Designing a nanobody against an actinomycete acyl carrier protein

The target is the Actinomycetes protein annotated as acetyl-CoA carboxylase, biotin carboxylase subunit/minimal PKS acyl carrier protein, possibly just one domain of it.

Target sequence: MRFTIDDLMQLLVSKVGLPSDMRTQDPGKTFGDLGLDSLAFLQLQSELQEAYGFELPDDRPLAFSVGDMTAAINERLSRDEEPAA

Starting nanobody, numbered sequentially rather than by an antibody scheme: QVQLQESGGGLVMTGGSLRLSCAVSGRGFRNYALAWFRQAPGKEREFVSGMTPSGRRTYSADSVKDRFTISRDKTKNTVYLQMNSLKPEDTAVYYCAAALILEVLEDYPGSPNIYWGQGTQVTVSS

This is the structural model for those sequences.
């Protein structure tokens, strides 16, 4: 089970306002390189909170690469793979 | 990976009710969005109802939204489809499906990143 850059792109297009032609597979592209602003990052946080109950680090949101975002999401998802606690 | 097993299908009269269950097992199953699809003979598989992994947000197709309710029991790792006011048009094989985000199930049902159950038959007779 692995959250992919494609999953992130689908979420950004469907819920956050990323234009379809700005989708990327380049893990080095940043949130800001996609043309998204701080308000869009708050929307992403809201969608992740609604879906999974967690949020990403937000100290420099526009510099967050899509590769690092997917890695951070995967790290949080792996915490929830543990049985009952 | 994730395994899905539907149950609760059967024959029911028009106007009746039926509750489908989907048992979800496998690693990380709590992180999956879950949905019900259906496929009638000679027709394409269609989205019926789905929910986010947390269960906080649900969606249903317009044709069923006043009659069908998706719900989840997190303690049993089971998702349900409560079907009320059944019509002959609801006759289909019903499939449970899982993906990491609900938007894949809703917008891109052909994705290889979707796990499918085997299906359960629902038949609504006059």
């Amino acid at each position: 089970m692995r959250f992919t850059i494609d999953d992130l792109m689908q979420l950004l297009v469907s819920k956050v306002g990323l234009p379809s032609d700005m989708r990327t597979q380049d893990p080095g592209k940043t949130f800001g390189d996609l043309g998204l602003d701080s308000l869009a990052f708050l929307q992403l946080q809201s969608e992740l909170q609604e879906a999974y109950g967690f949020e990403l680090p937000d100290d420099r949101p526009l510099a967050f690469s899509v590769g690092d975002m997917t890695a951070a999401i995967n790290e949080r998802l792996s915490r929830d793979e543990e049985p009952a606690a | 990976q994730v395994q899905l097993q539907e149950s609760g299908g059967g024959l029911v009269m028009t106007g009746g009710s039926l509750r489908l269950s989907c048992a979800v097992s496998g690693r990380g199953f709590r992180n999956y969005a879950l949905a019900w699809f259906r496929q009638a003979p000679g027709k394409e598989r269609e989205f019926v109802s789905g929910m986010t992994p947390s269960g906080r947000r649900t969606y249903s197709a317009d044709s069923v939204k006043d009659r069908f309710t998706i719900s989840r029991d997190k303690t049993k790792n089971t998702v349900y489809l409560q079907m009320n006011s059944l019509k002959p048009e609801d006759t289909a094989v019903y499939y449970c499906a899982a993906a990491l985000i609900l938007e894949v199930l809703e917008d891109y049902p052909g994705s290889p990143n979707i796990y499918w159950g085997q299906g359960t038959q629902v038949t609504v007779s006059s």

All structures and changes in binding described here are computed, and none has been confirmed by measurement.

Round 1. The binder mutation E103Y, in CDR3, has a predicted consequence for complex formation: a loss. The original glutamate lies against target S14 and K15, close to the like charge of target E47. Tyrosine would remove that repulsion, but the variant yields no reliable pose, so the cause of the loss is unclear. Glutamate stays.

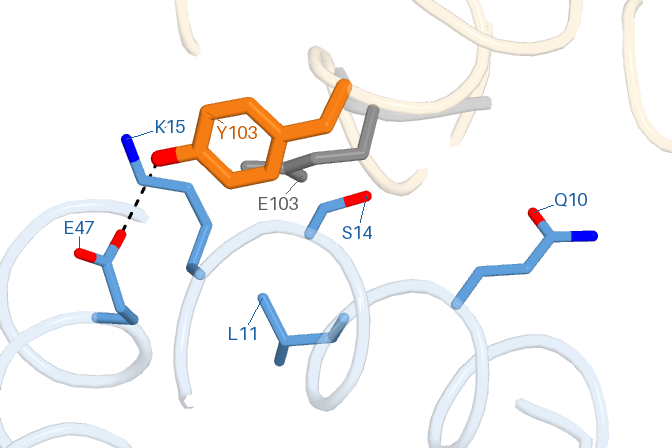
E103Y near target Q10, L11, S14, K15 and E47, with the old side chain gray, the new one orange and target residues blue. The close-ups each come from a single predicted structure, whose polar contacts are dashed; some don't hold up in repeat predictions, and the text doesn't count them.

Round 2. For the binder carrying L100I, in CDR3, predicted association is disfavored relative to the best design so far. Leucine rests on target M1, R2 and F3, while its backbone hydrogen-bonds to target Y52. The isoleucine variant cannot be placed with confidence. Branching next to the backbone may fit poorly here, and leucine is retained.

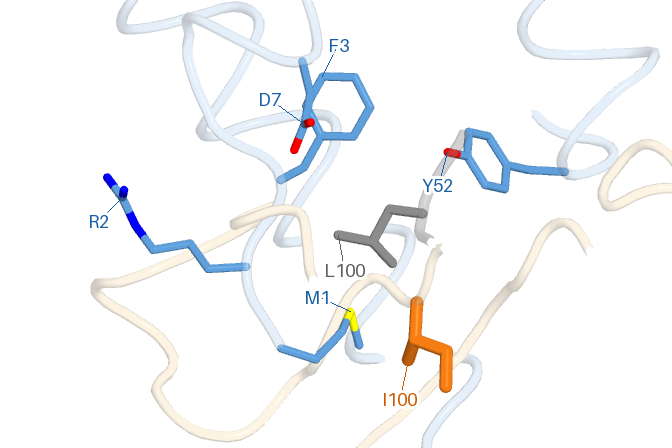
L100I, laid onto the earlier design's pose, beside target M1, R2, F3 and Y52.

Round 3. I101F, also in CDR3, is predicted to give a far poorer binder. Isoleucine nestles among target F3, D7, Q10 and L11. No dependable pose emerges with phenylalanine, whose ring is plausibly too bulky for this site. The starting design stands.

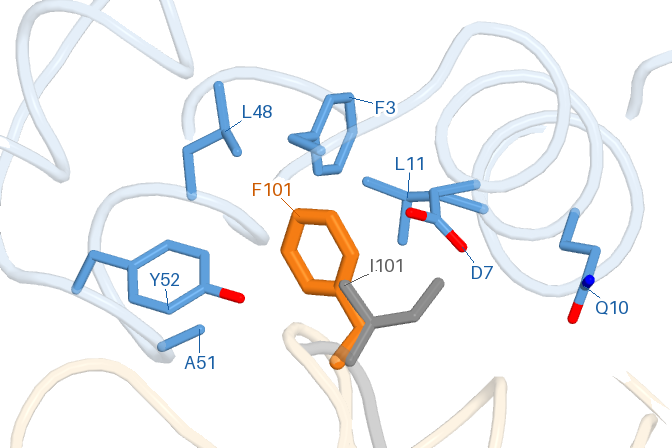
I101F among target F3, D7, Q10 and L11.

Round 4. S54L, in CDR2, brings a predicted gain in complex formation. Serine hydrogen-bonds to the backbone of target E50. Leucine gives up that bond, preserves the main-chain bond with target A51, and packs against A51 and Y52. Binder N113 also gains a hydrogen bond to target D7. Covering the nonpolar end of this helix appears to be worth more than the serine's bond, and S54L is carried forward.

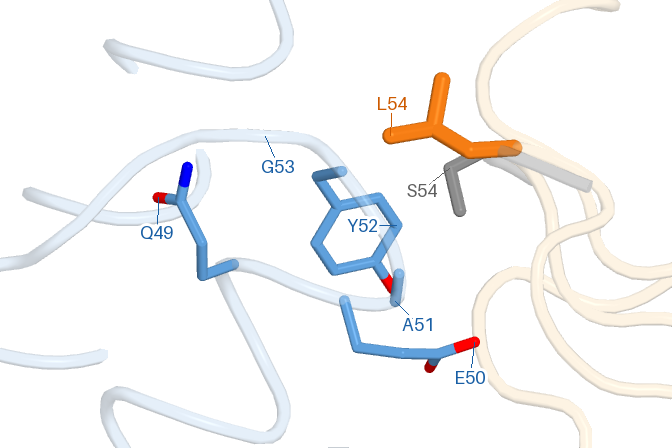
S54L beside target E50, A51 and Y52.

Round 5. With R57M in CDR2, predicted association is less favorable than for the best design so far. Arginine, although near target K15, forms salt bridges with target E47 and E50, and its backbone hydrogen-bonds to E50. Methionine retains only the packing against E50. This acidic patch seems to need a charged partner, so arginine stays.

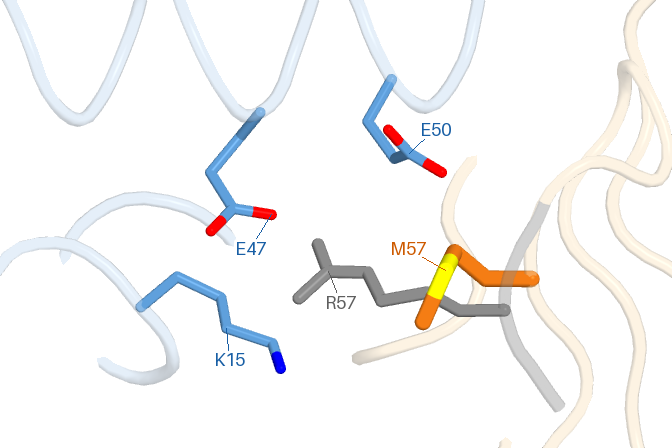
R57M with target K15, E47 and E50.

Round 6. L100M is expected to make a better binder. Methionine maintains leucine's current contacts with target R2 and F3 and the backbone bond to target Y52, and adds packing against Y52 and L77. The bond from binder N113 to target D7 is lost. A flexible, unbranched chain may reach surfaces that the branched leucine and isoleucine cannot. L100M is adopted.

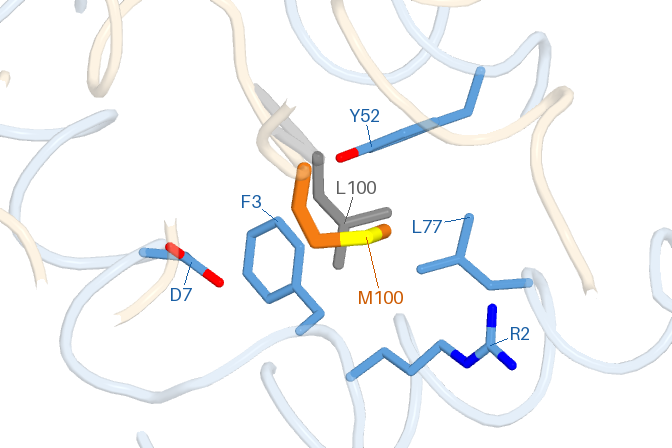
L100M among target R2, F3, Y52 and L77.

Round 7. T52S in CDR2 and E103Y in CDR3 together produce a large predicted loss. Serine hydrogen-bonds to target E50, where threonine has no steady contact. Tyrosine keeps the glutamate's packing on target L11, S14 and K15, adds Q10, and bonds to the backbone of Q10 and L11. However, binder I101 loses target Q10, and binder D107 loses its bond to target S14. The new contacts may come at their neighbors' expense, but the two effects cannot be separated. Neither mutation is kept.

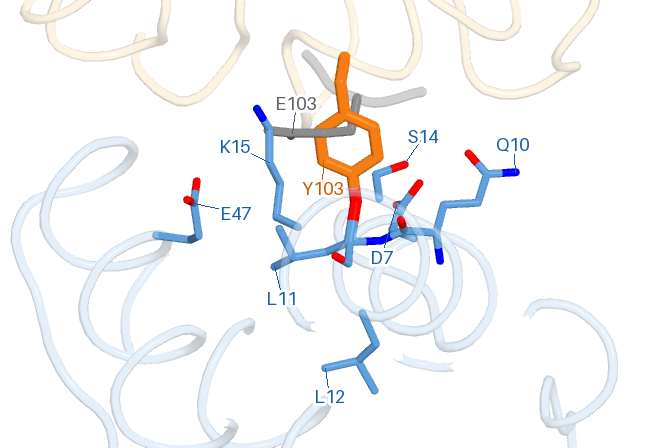
E103Y with target Q10, L11, S14 and K15.

Round 8. For the binder carrying Y32W in CDR1 and Y59M in CDR2, predicted association is strongly favored over the best design so far. Y32 only grazes target R2, whereas tryptophan packs against target M1, as binder V2 and M100 now do too. Y59 brushes target K15, and its replacement has no steady contact. Binder R57 regains its backbone bond to target E50 but loses the salt bridge to E47. A nonpolar cluster around M1 is a plausible explanation, although this round cannot apportion the credit. Both mutations are carried forward.

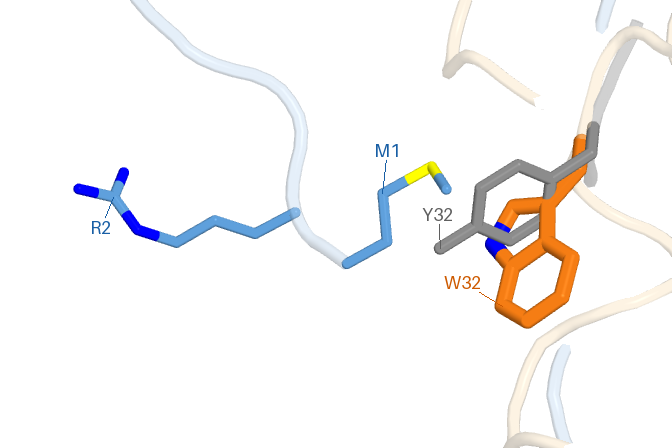
Y32W beside target M1 and R2.

Round 9. T52S on its own is predicted to give a far poorer binder. In the current design, threonine both hydrogen-bonds to and packs against target E50, which serine scarcely reaches. Binder M100 gains contact with target D7, but the bonds from binder N31 to target L77 and from the R57 backbone to target E50 disappear. Threonine's methyl group may help hold CDR2 in position, and threonine stays.

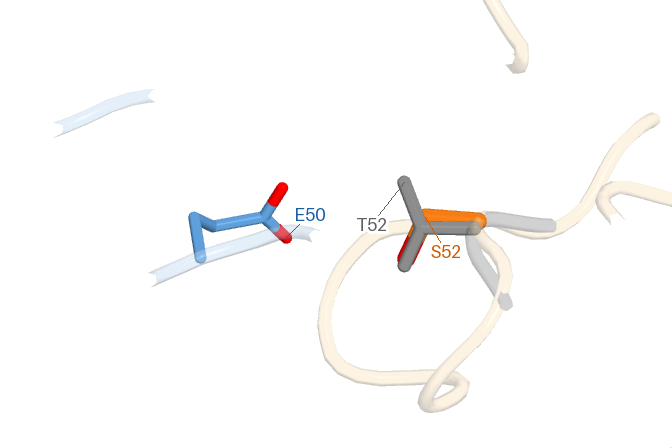
T52S beside target E50.

Round 10. E103W leads to a large predicted loss in complex formation. Glutamate lies along target L11, S14 and K15, while the tryptophan variant has no trustworthy pose. Taken with the tyrosine results, this suggests that the helix face suits an acidic side chain better than a large ring, despite the nearby target E47. Glutamate is retained.

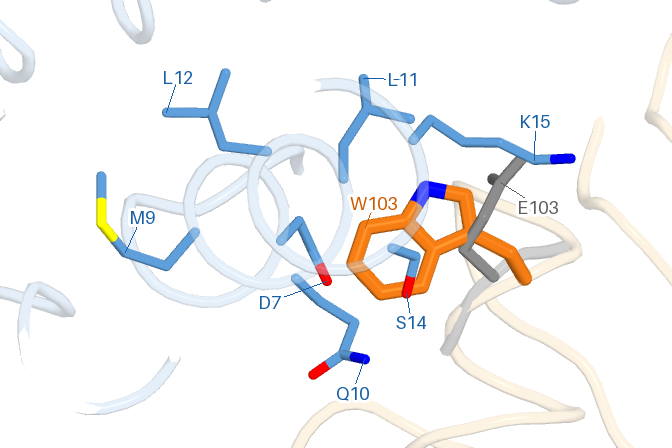
E103W, laid onto the earlier design's pose, near target Q10, L11, S14 and K15.

Round 11. With R30Y in CDR1, predicted association is strongly disfavored relative to the best design so far. Arginine has no persistent contact with the target, and tyrosine only skims target E81. These contacts do not explain so large a change. The mutation is dropped.

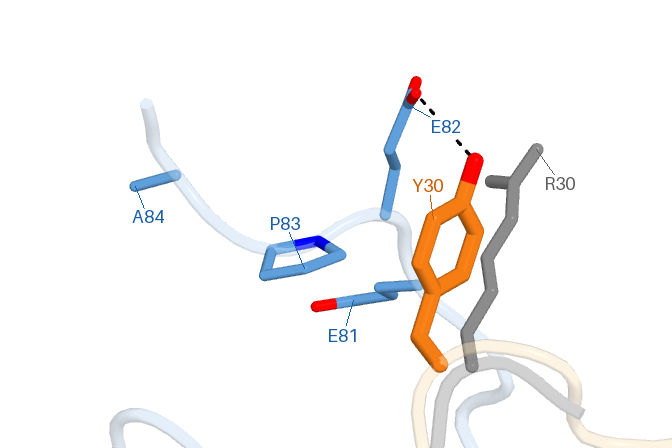
R30Y near target E81, E82, P83 and A84.

Round 12. The reversion W32Y is expected to make a poorer binder. Tyrosine again only grazes target R2, and target M1 loses its contacts with binder positions 2, 32, 100 and 115. Binder M100 picks up target Y52 and L77, and binder E103 forms a salt bridge with target K15, without making up the difference. Because M59 remains, this comparison shows that tryptophan itself contributes, probably by organizing the cluster around M1. W32 stays.

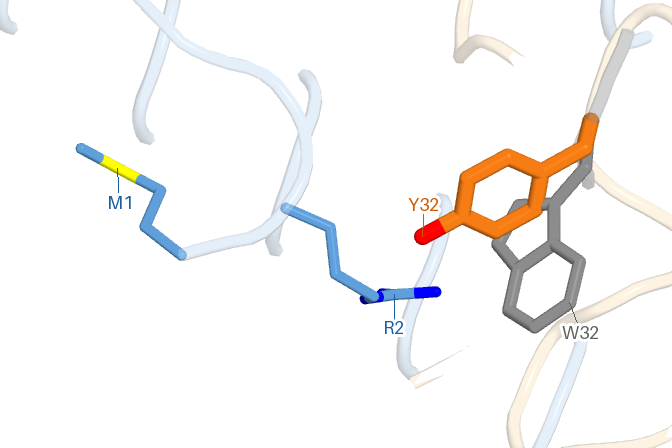
W32Y beside target M1 and R2.

Round 13. R57G causes a large predicted loss. Glycine hardly meets target E50, forfeiting both the salt bridge and the backbone bond. Binder I101 trades target Q10 for Y52, and binder E103 pairs with target K15. Losing the charge pair with E50, perhaps with added loop flexibility, appears to outweigh any relief of repulsion from K15. Arginine is kept.

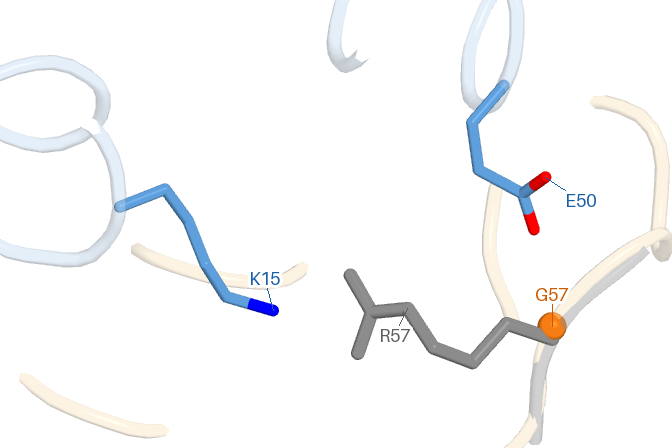
R57G with target K15 and E50.

Round 14. For the binder carrying R57S, predicted association is strongly disfavored. Serine hydrogen-bonds to target E50 but cannot reproduce the salt bridge. Farther away, binder V2 loses target M1, and binder N113 loses a bond to target T4. Methionine, glycine and serine all fall short, which points to a need for arginine's charge and reach. R57 remains.

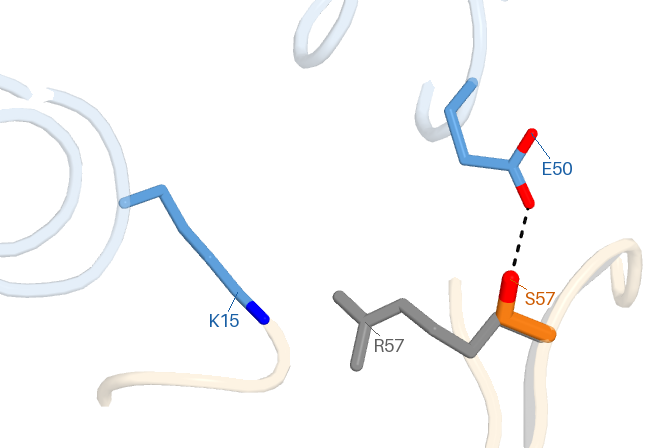
R57S with target K15 and E50.

Round 15. W32T is predicted to give a far poorer binder than the best design so far. Tryptophan packs against target M1, whereas the threonine variant settles into no convincing pose. Both smaller replacements fare worse, consistent with a need for a broad nonpolar surface here. Tryptophan stays.

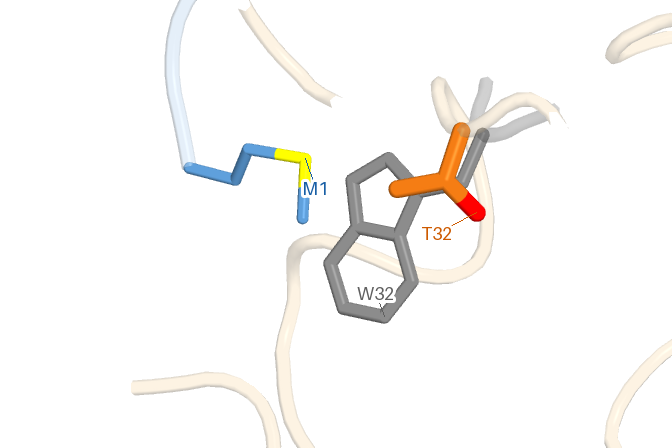
W32T, laid onto the earlier design's pose, beside target M1.

Round 16. V104I, in CDR3, has a predicted consequence for complex formation: a large loss. Valine touches target Q10, and isoleucine reaches D7 as well. Binder M100 gains target D7 and Y52, and binder E103 pairs with target K15, but binder V2, W32 and M100 all lose target M1. The extra carbon may shift the binder enough to break up that cluster. Valine is retained.

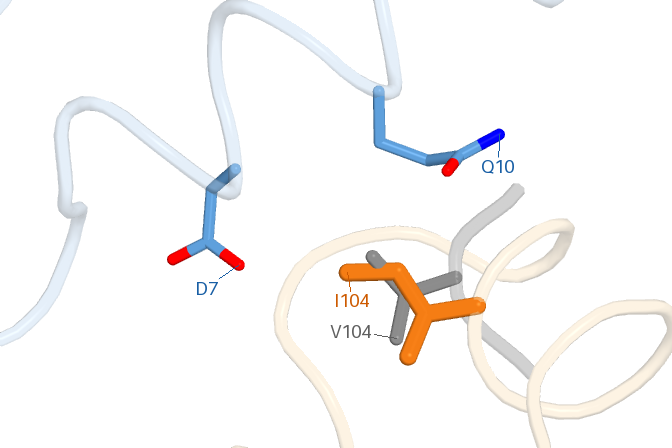
V104I beside target D7 and Q10.

The best design overall comes from round 8 and carries Y32W, S54L, Y59M and L100M. Its modelled interface is confident, and it is predicted to bind far better than the starting nanobody.

Final sequence: QVQLQESGGGLVMTGGSLRLSCAVSGRGFRNWALAWFRQAPGKEREFVSGMTPLGRRTMSADSVKDRFTISRDKTKNTVYLQMNSLKPEDTAVYYCAAAMILEVLEDYPGSPNIYWGQGTQVTVSS

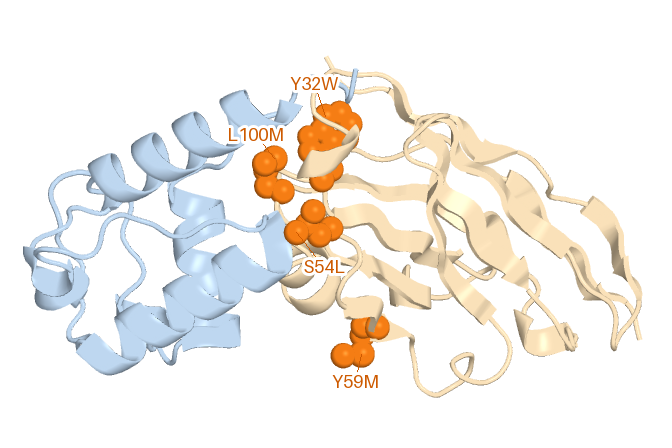
The final complex, with the target pale blue, the binder pale orange and the side chains that differ from the start shown as orange spheres.

The predictions favor a binder that engages three parts of this target. At the target's N-terminus, they favor nonpolar packing around M1, with tryptophan at binder position 32 and flexible methionine at 100, supported by binder V2 and Y115. At target E50 through Y52, they favor threonine at binder position 52 and arginine at 57 to hold E50, with leucine at 54 covering A51 and Y52. Along the helix from target D7 to K15, they favor compact aliphatic residues, isoleucine at binder position 101 and valine at 104, with glutamate at 103. Binder M59 makes no steady contact, and its own contribution is unresolved.

The predictions disfavor aromatic rings at binder positions 101 and 103, tyrosine at 30, isoleucine at 100 or 104, smaller residues at 32 or 52, and neutral residues at 57. They also caution against accepting a new local contact at the cost of established ones around target M1 or E50.